# Fitting a nanobody to a VOC domain protein

A surface of charged side chains, polar groups and exposed backbone poses a chemical problem: a binder must displace well-placed water and repay that cost with close packing and correctly aimed hydrogen bonds. Here such a site spans helices, strands and loops of a VOC domain-containing protein from Chloroflexota.

All structures and effects below are computed by comparing predicted interfaces; none is measured. Each mutant is made from the best design so far, the incumbent. Numbering is sequential along each chain, without an antibody scheme.

Target: MEITHVAHIAKCVNNLEKSLEFYRDLLGFNVKMQQTQEMLNRPGSQSNHMYQSVHNHRTVANIYMSESDTIPFLVLTSHPDDKIDQNPIKLDQVGITHLSFKVKDLDATIKEFLSNGVKLAGNESDFRDTNGLIRTFFVYDPDGILVQFE

Starting nanobody: QVQLVETGGGLVQAGGSLRLSCVASGGTYTFAAMGWFRQAPGKERDFVAGINFEGDSPYYQDSVKGRFTISRDNAKNTVYLQMNSLKPEDTAVYYCKASIPDPDYKYSLYFVWGRGTLVTVSS

The predicted pose of the binder on its target:
Amino acid sequence: MEITHVAHIAKCVNNLEKSLEFYRDLLGFNVKMQQTQEMLNRPGSQSNHMYQSVHNHRTVANIYMSESDTIPFLVLTSHPDDKIDQNPIKLDQVGITHLSFKVKDLDATIKEFLSNGVKLAGNESDFRDTNGLIRTFFVYDPDGILVQFE
Amino acid sequence: QVQLVETGGGLVQAGGSLRLSCVASGGTYTFAAMGWFRQAPGKERDFVAGINFEGDSPYYQDSVKGRFTISRDNAKNTVYLQMNSLKPEDTAVYYCKASIPDPDYKYSLYFVWGRGTLVTVSS
């Protein structure tokens, strides 16, 4: 077995357009594919036993950090006809707890988030060292999932 | 639907001052933040200044810090940008932006943009 790359990271979201307002419009990701799929009456669908319940529709968006088709990319999925009630995972819970993105200017990035009213996962002072420098910070995406910047 | 209207743009000589106003209208709102962006010809829209309404904390791009002051009037849903010591490099269309919490999605924001007001700083 030889694993070469992470191809993508998939994330189920409560509302695809709300997530795109964050990832596409605020963070600047490029949407390469977006569609709504009719799920009901697809015998042999590999996804049926991977779900907690039956869904009529699934929305999908493939989003990229650049204009080229570089990997890894993100896959956002939602079930627009159904409410999926789940508390966001915290850092000490079992599961994939967060995504981390590199940025050119971390101090400028946190200022832009705060100026837009985006809530930090903590206080601004929690992310500054004794010299006032920021090494990382966390925000919440629309579903309350932690997103890290470094 | 909320609408943002900018006023106070115009032509001014270098070293001069202008005060921009942004008035929000079209209903009752609870804002998370309001601020200013600018777009010079051939460039992308850049952040200038903003106020986070939690704690009334102002934020500034480094190039305007000390020269520009953002403030608000809660009673009038109005945000102001006082621009002092203006430079030709400050020439741009200035846009107001507002962020409104989505009542149905705890962590979601709704963004609204104004039409912009032109500021020209001559040498």
């Amino acid at each position: 077995m030889e694993i070469t790359h992470v191809a993508h990271i998939a994330k189920c979201v409560n509302n695809l357009e709300k997530s795109l307002e964050f990832y596409r419009d605020l963070l600047g990701f490029n949407v390469k594919m977006q569609q709504t799929q009719e799920m009901l009456n697809r015998p042999g669908s590999q996804s049926n036993h991977m779900y907690q319940s039956v869904h009529n529709h699934r929305t999908v968006a493939n989003i990229y950090m650049s204009e080229s088709d570089t990997i890894p990319f993100l896959v956002l999925t939602s079930h627009p006809d159904d409410k999926i009630d789940q508390n966001p995972i915290k850092l000490d819970q079992v599961g994939i707890t967060h995504l981390s993105f590199k940025v050119k200017d971390l101090d400028a990035t946190i200022k832009e988030f705060l100026s837009n009213g985006v809530k930090l996962a903590g206080n601004e002072s929690d992310f500054r060292d004794t010299n006032g420098l920021i090494r990382t910070f966390f925000v919440y995406d629309p579903d309350g999932i932690l997103v890290q910047f470094e | 639907q909320v609408q943002l209207v900018e006023t106070g743009g115009g032509l001014v000589q270098a070293g001069g001052s202008l005060r921009l106003s942004c008035v929000a209208s079209g209903g009752t709102y609870t804002f998370a933040a309001m601020g200013w962006f600018r777009q010079a010809p051939g460039k992308e829209r850049d952040f200038v200044a903003g106020i986070n309404f939690e704690g009334d904390s102002p934020y500034y791009q480094d190039s305007v810090k000390g020269r520009f002051t953002i403030s608000r009037d809660n009673a009038k849903n109005t945000v102001y940008l006082q621009m002092n010591s203006l430079k030709p490099e400050d020439t741009a269309v200035y846009y107001c932006k507002a962020s409104i919490p989505d009542p149905d999605y705890k962590y979601s924001l709704y963004f609204v943009w104004g039409r912009g007001t032109l500021v020209t700083v001559s040498s």

## 1. E54D, S99L, Y105L

This mutant seems, in prediction, to bind far less strongly than the starting design. Originally, binder Ser99 hydrogen-bonds to the backbone of target Asn116, Tyr105 bonds to target Asn15 and lies against Lys18, and Glu54 grazes target Lys119. Leucine side chains cannot make those bonds, which may explain why no reliable complex emerges.

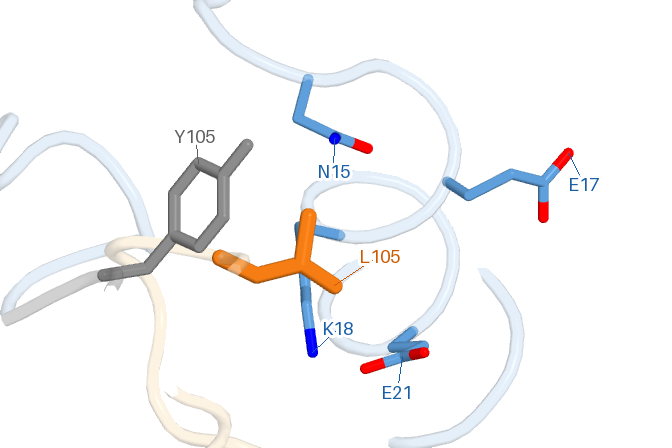
Y105L overlaid on the earlier pose near target Asn15 and Lys18, with the old side chain gray, the new one orange and target residues blue. In every panel, a dashed line is a polar contact in that particular model; the text follows the consensus of the predictions, so the two can differ.

## 2. A32Q, Y107F

What this pair produces is much weaker predicted binding. In the incumbent, Ala32 brushes target Gly117, and Tyr107 rests on target Tyr140, Pro142 and Gly144. The mutant cannot be placed with confidence; glutamine's bulk or the missing hydroxyl could be responsible.

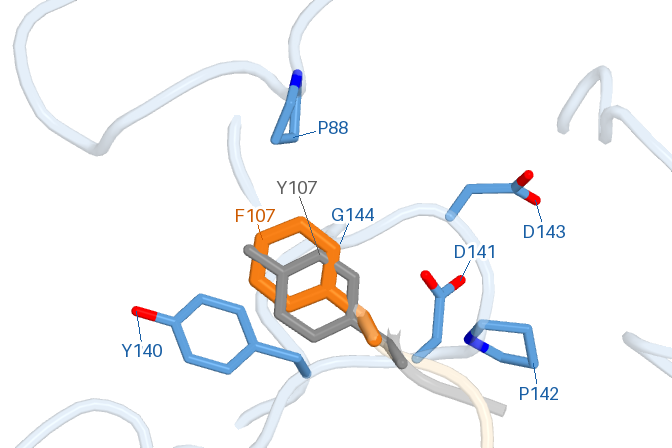
Y107F beside target Tyr140, Pro142 and Gly144.

## 3. K97R, Y107F

Against the incumbent, these mutations lower predicted affinity. Binder Lys97 starts with a hydrogen bond to target Asn116, and the mutant's contacts are uncertain. Two losses involving Y107F cast suspicion on removing the hydroxyl, but neither isolates it.

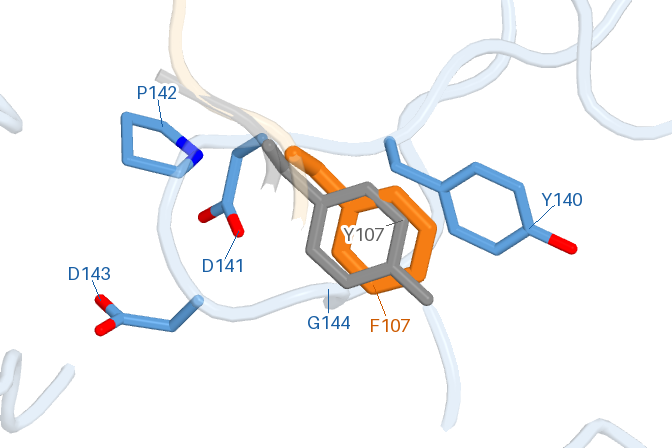
Y107F with the target stretch from Tyr140 to Gly144.

## 4. S57I, S108G

With S57I and S108G, predicted binding improves, and both are carried forward. Binder position 57 has no stable contact before or after. At 108, serine grazes target Lys18 and Pro142, glycine only Pro142. Meanwhile binder Asp102 gains packing against target Lys18, and binder Tyr107 against target Lys119. Glycine may let the CDR3 loop settle, though the credit cannot be divided.

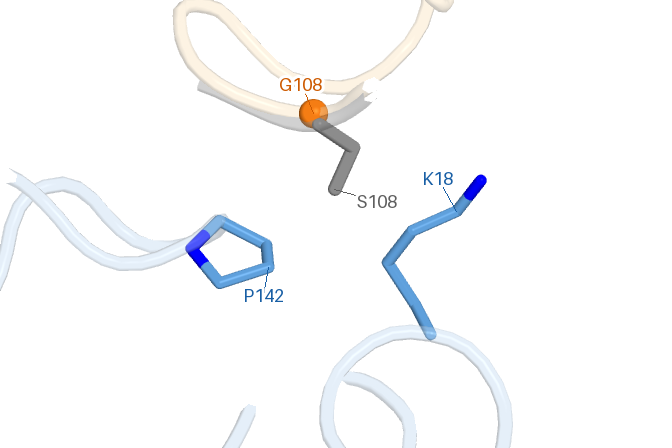
S108G near target Lys18 and Pro142.

## 5. Y110S

The Y110S mutant is predicted to bind far more strongly and becomes the incumbent. The binder's tyrosine only skims target Lys18, whereas serine hydrogen-bonds to both Lys18 and Glu21. An unfavorable approach of binder Lys65 to target Lys111 also disappears. A small polar group apparently fits beside this charged helix better than a bulky ring.

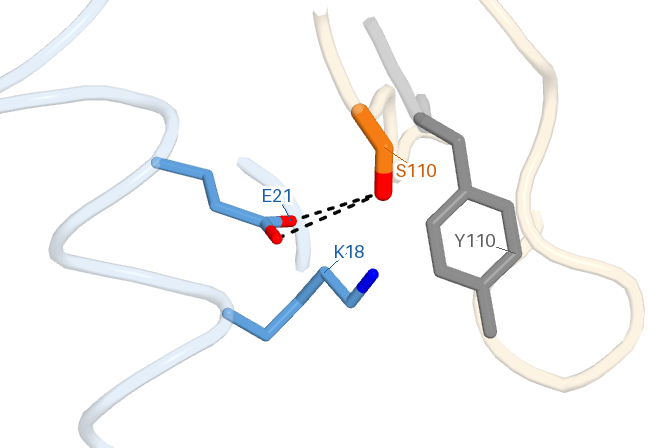
Y110S beside target Lys18 and Glu21.

## 6. T28D

T28D produces much weaker modelled binding. Binder Thr28, in CDR1, has no lasting contact with the target, and the mutant has no dependable pose. The contacts do not explain this loss.

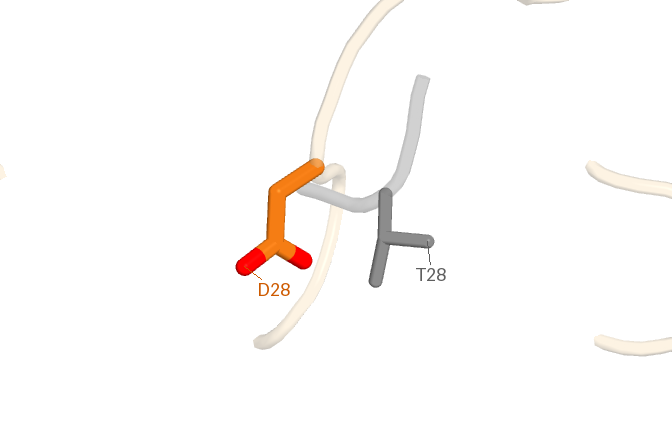
T28D, with no target residue close enough to draw.

## 7. F31Y

Relative to the incumbent, F31Y sharply lowers expected affinity. Binder Phe31 also lacks a steady target partner, yet one added hydroxyl leaves the complex uncertain. An effect on CDR1 shape is possible, but the contacts offer no evidence.

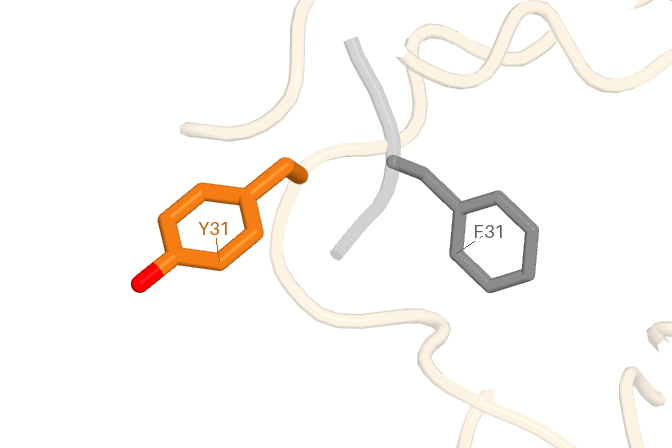
F31Y overlaid on the earlier pose, with no target residue in drawing range.

## 8. K106E

With K106E, predicted binding holds about level, and the incumbent stays. Neither side chain engages the target steadily, which probably explains why the charge reversal is tolerated. Binder Ser110 loses its hydrogen bond to target Glu21, suggesting that this bond alone does not account for serine's advantage.

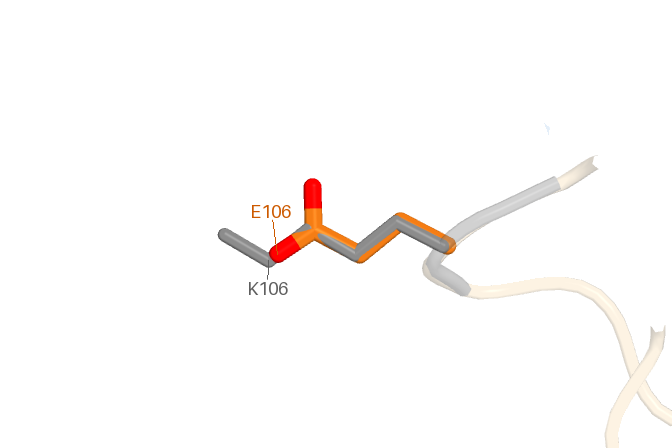
K106E, with no target residue near enough to show.

## 9. L109H

The L109H mutant appears, as modelled, to bind less strongly than the incumbent. Like leucine, histidine sits against target Gly117 and Val118, and it adds a hydrogen bond to the Gly117 backbone. Binder Tyr105 gains packing with target Pro142, while binder Tyr107 loses it with target Lys119. The new bond may not repay the cost of burying a more polar side chain.

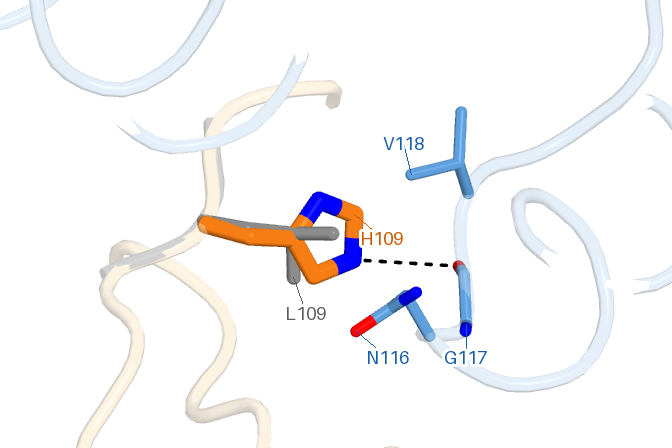
L109H beside target Asn116, Gly117 and Val118.

## 10. T28D, F31Y, A33G

What these three produce is far weaker computed binding. Binder Ala33 had rested against target Asn116, and the mutant gives no trustworthy arrangement. Since T28D and F31Y each do great harm alone, the result says little about A33G.

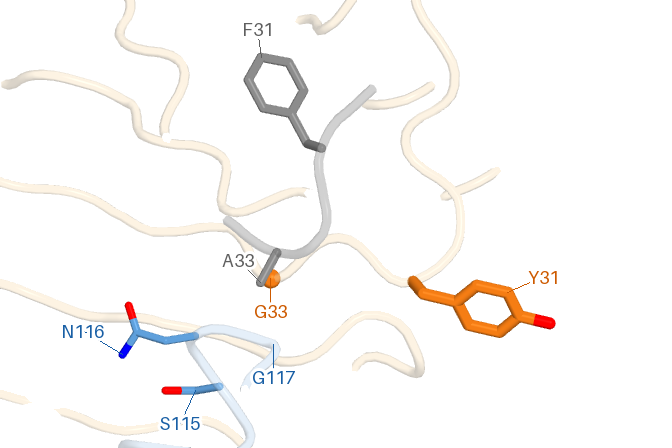
A33G and F31Y with target Ser115, Asn116 and Gly117.

## 11. A33G, G55S, K106E

With the incumbent as baseline, this trio raises predicted affinity, and all three are kept. Binder Gly33 only brushes target Ser115 and Asn116, giving up alanine's packing, while positions 55 and 106 still lack steady contacts.

The gains lie in the binder's framework: Glu44 forms a salt bridge with target Lys104, Phe47 packs against target Lys111, and Tyr60 makes a backbone hydrogen bond to that lysine. Hydrogen bonds from binder Lys97 to target Asn116 and binder Ser110 to target Glu21 are lost. Removing a methyl group may let the nanobody reseat, but A33G is not isolated.

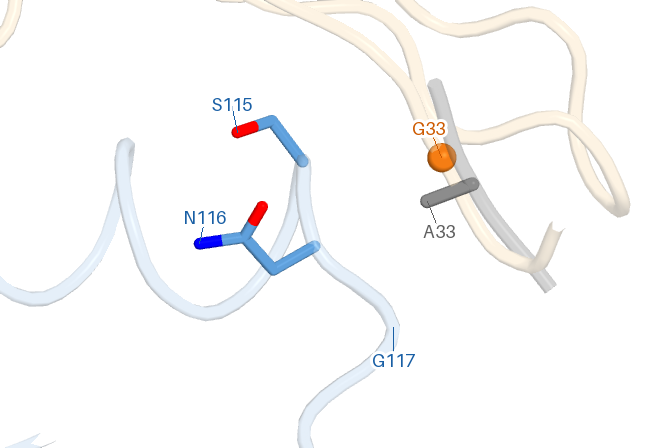
A33G near target Ser115, Asn116 and Gly117.

## 12. Y59T, S99A

With Y59T and S99A, predicted binding worsens greatly. Binder Tyr59 covers target Lys111, Leu114 and Ser115, and binder Ser99 bonds to the backbone of target Asn116. Threonine lacks the ring's reach and alanine lacks a hydroxyl, so either could explain the absence of a convincing pose.

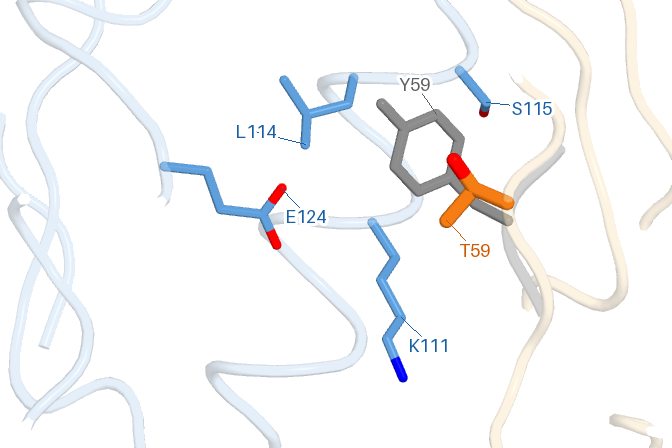
Y59T beside target Lys111, Leu114 and Ser115.

## 13. L109D

The L109D mutant is expected to bind far less strongly than the incumbent. Leucine's packing on target Gly117 and Val118 gives way to an unresolved complex. Aspartate is costlier to strip of water than histidine, so both results suggest that this position prefers a nonpolar side chain.

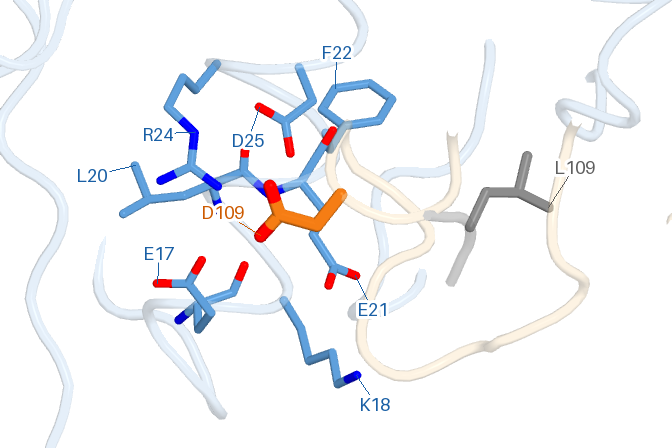
L109D overlaid on the earlier pose, with target Lys18, Glu21, Phe22 and Asp25.

## 14. Y59T, G108Y

This pair yields much weaker predicted binding. The binder again loses the ring lying along target Lys111, Leu114 and Ser115, while its Gly108, now without steady contact, becomes a bulky residue that may distort CDR3. No reliable placement remains to separate these explanations.

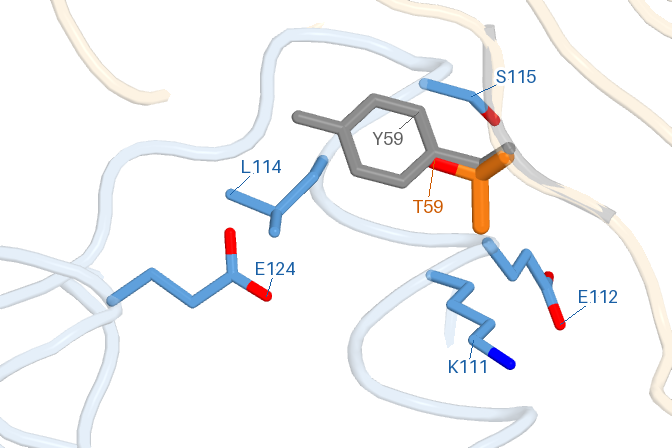
Y59T overlaid on the earlier pose near target Lys111, Leu114 and Ser115.

## 15. G33K

Compared with the incumbent, G33K steeply lowers computed affinity. Binder Gly33 lightly touches target Ser115 and Asn116, and the lysine mutant finds no clear fit. A space that accepts glycine or alanine probably cannot hold a long, charged side chain.

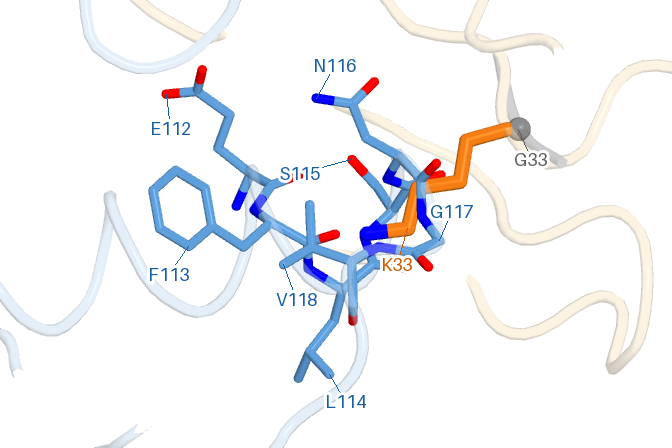
G33K overlaid on the earlier pose beside target Glu112 through Val118.

## 16. A32H, Y105Q

With A32H and Y105Q, modelled binding worsens. Binder His32 packs against target Gly117, which alanine only grazed. Binder Gln105 keeps tyrosine's contacts with target Lys18 and Pro142, loses Asn15, and adds hydrogen bonds to Asp143 and the Pro142 backbone. Those bonds may be worth less than a broad aromatic face, although histidine could also be at fault.

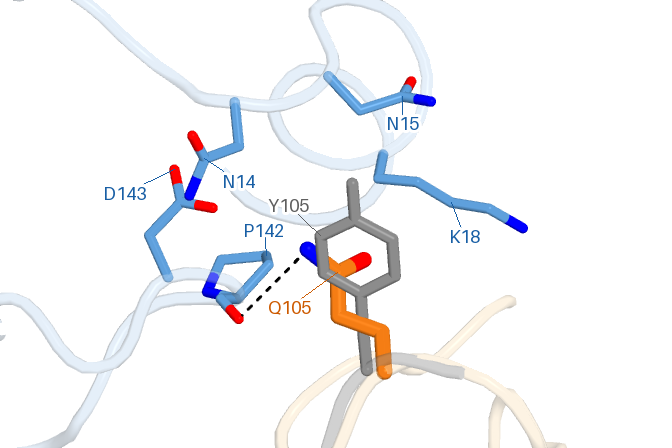
Y105Q among target Asn15, Lys18, Pro142 and Asp143.

## 17. E54R, K97R, S110G

This mutant is predicted to bind far less strongly than the incumbent. Binder Glu54 by now forms a salt bridge with target Lys119, so arginine would turn attraction into likely repulsion. Binder Lys97 merely skims target Asp25, Leu26, Glu112 and Asn116, and binder Ser110 skims target Glu21. Charge reversal is a plausible cause, but three changes and an uncertain pose leave it unproven.

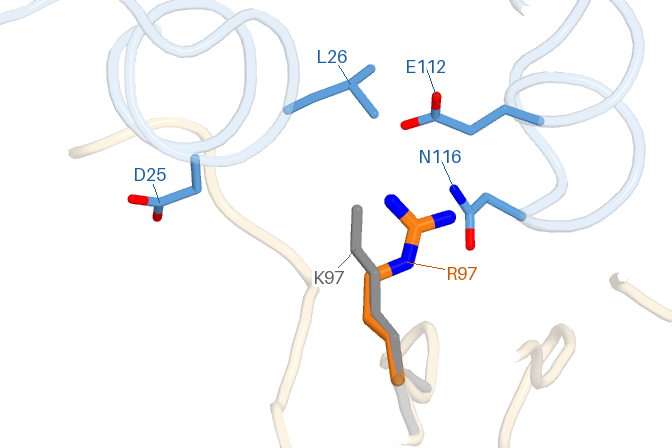
K97R overlaid on the earlier pose near target Asp25, Leu26, Glu112 and Asn116.

## 18. N52Y, Y107W, L109F

What these mutations produce is far weaker predicted binding. Binder Tyr52 trades asparagine's bond to the target Leu114 backbone for packing on Ser115 and Gly117. Binder Trp107 exchanges target Lys119 for Asp143, and binder Phe109 retains leucine's partners. The salt bridge from binder Glu44 to target Lys104 disappears. The larger rings may together shift the nanobody out of its closest fit.

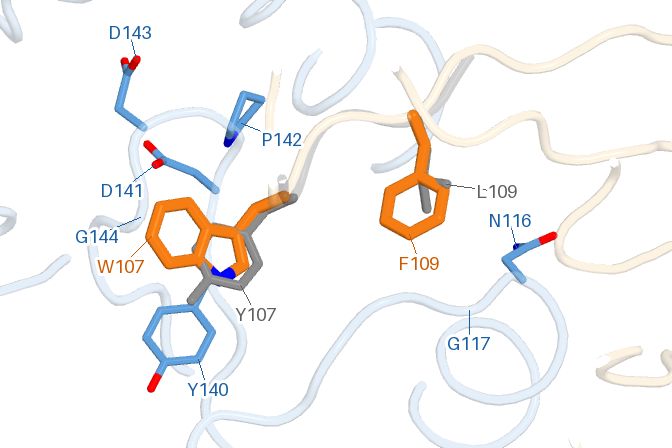
Y107W and L109F with target Gly117, Tyr140, Pro142 and Asp143.

## The best design

Mutant 11 is the best overall, with predicted binding far better than the start and a confidently modelled interface. It carries A33G, G55S, S57I, K106E, S108G and Y110S.

Final nanobody: QVQLVETGGGLVQAGGSLRLSCVASGGTYTFAGMGWFRQAPGKERDFVAGINFESDIPYYQDSVKGRFTISRDNAKNTVYLQMNSLKPEDTAVYYCKASIPDPDYEYGLSFVWGRGTLVTVSS

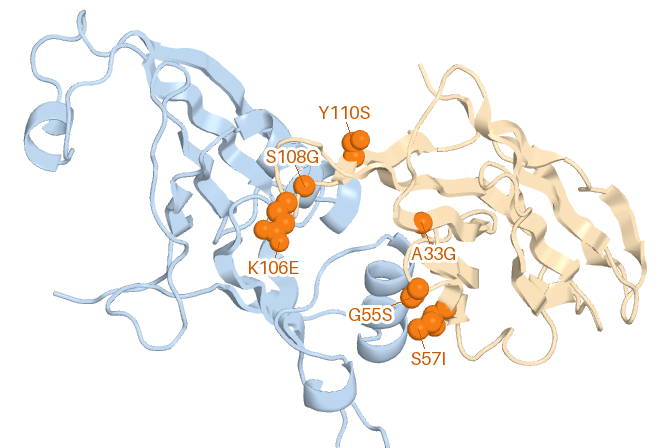
The final complex, with the target pale blue, the binder pale orange and side chains that differ from the start as orange spheres.

## What this target wants

The predictions favor a CDR3 that packs broadly: Tyr105 on target Asn15, Lys18 and Pro142; Tyr107 on target Lys119, Tyr140, Pro142 and Gly144; nonpolar Leu109 on target Gly117 and Val118; and Phe111 on target Asp25, Leu26 and Asn116. The binder's aromatic Phe37, Phe47 and Tyr59 cover the target helix from Lys111 to Ser115. Of these, only Leu109 is tested by single mutations.

Short polar side chains, binder Asn52 and Ser99, satisfy the target backbone at Leu114 and Asn116. The binder's acidic Glu44, Glu54, Asp62 and Asp102 pair with target Lys104, Lys119, Lys111 and Lys18, respectively.

On the binder, the predictions also favor serine over tyrosine at 110 and, less certainly, small residues at 33 and 108. They disfavor polar or charged residues at 109, lysine at 33, and T28D or F31Y, even though those two positions lack steady contacts. Combinations that remove the rings at 59 or 105 also fare poorly, and an added hydrogen bond does not by itself promise better predicted binding.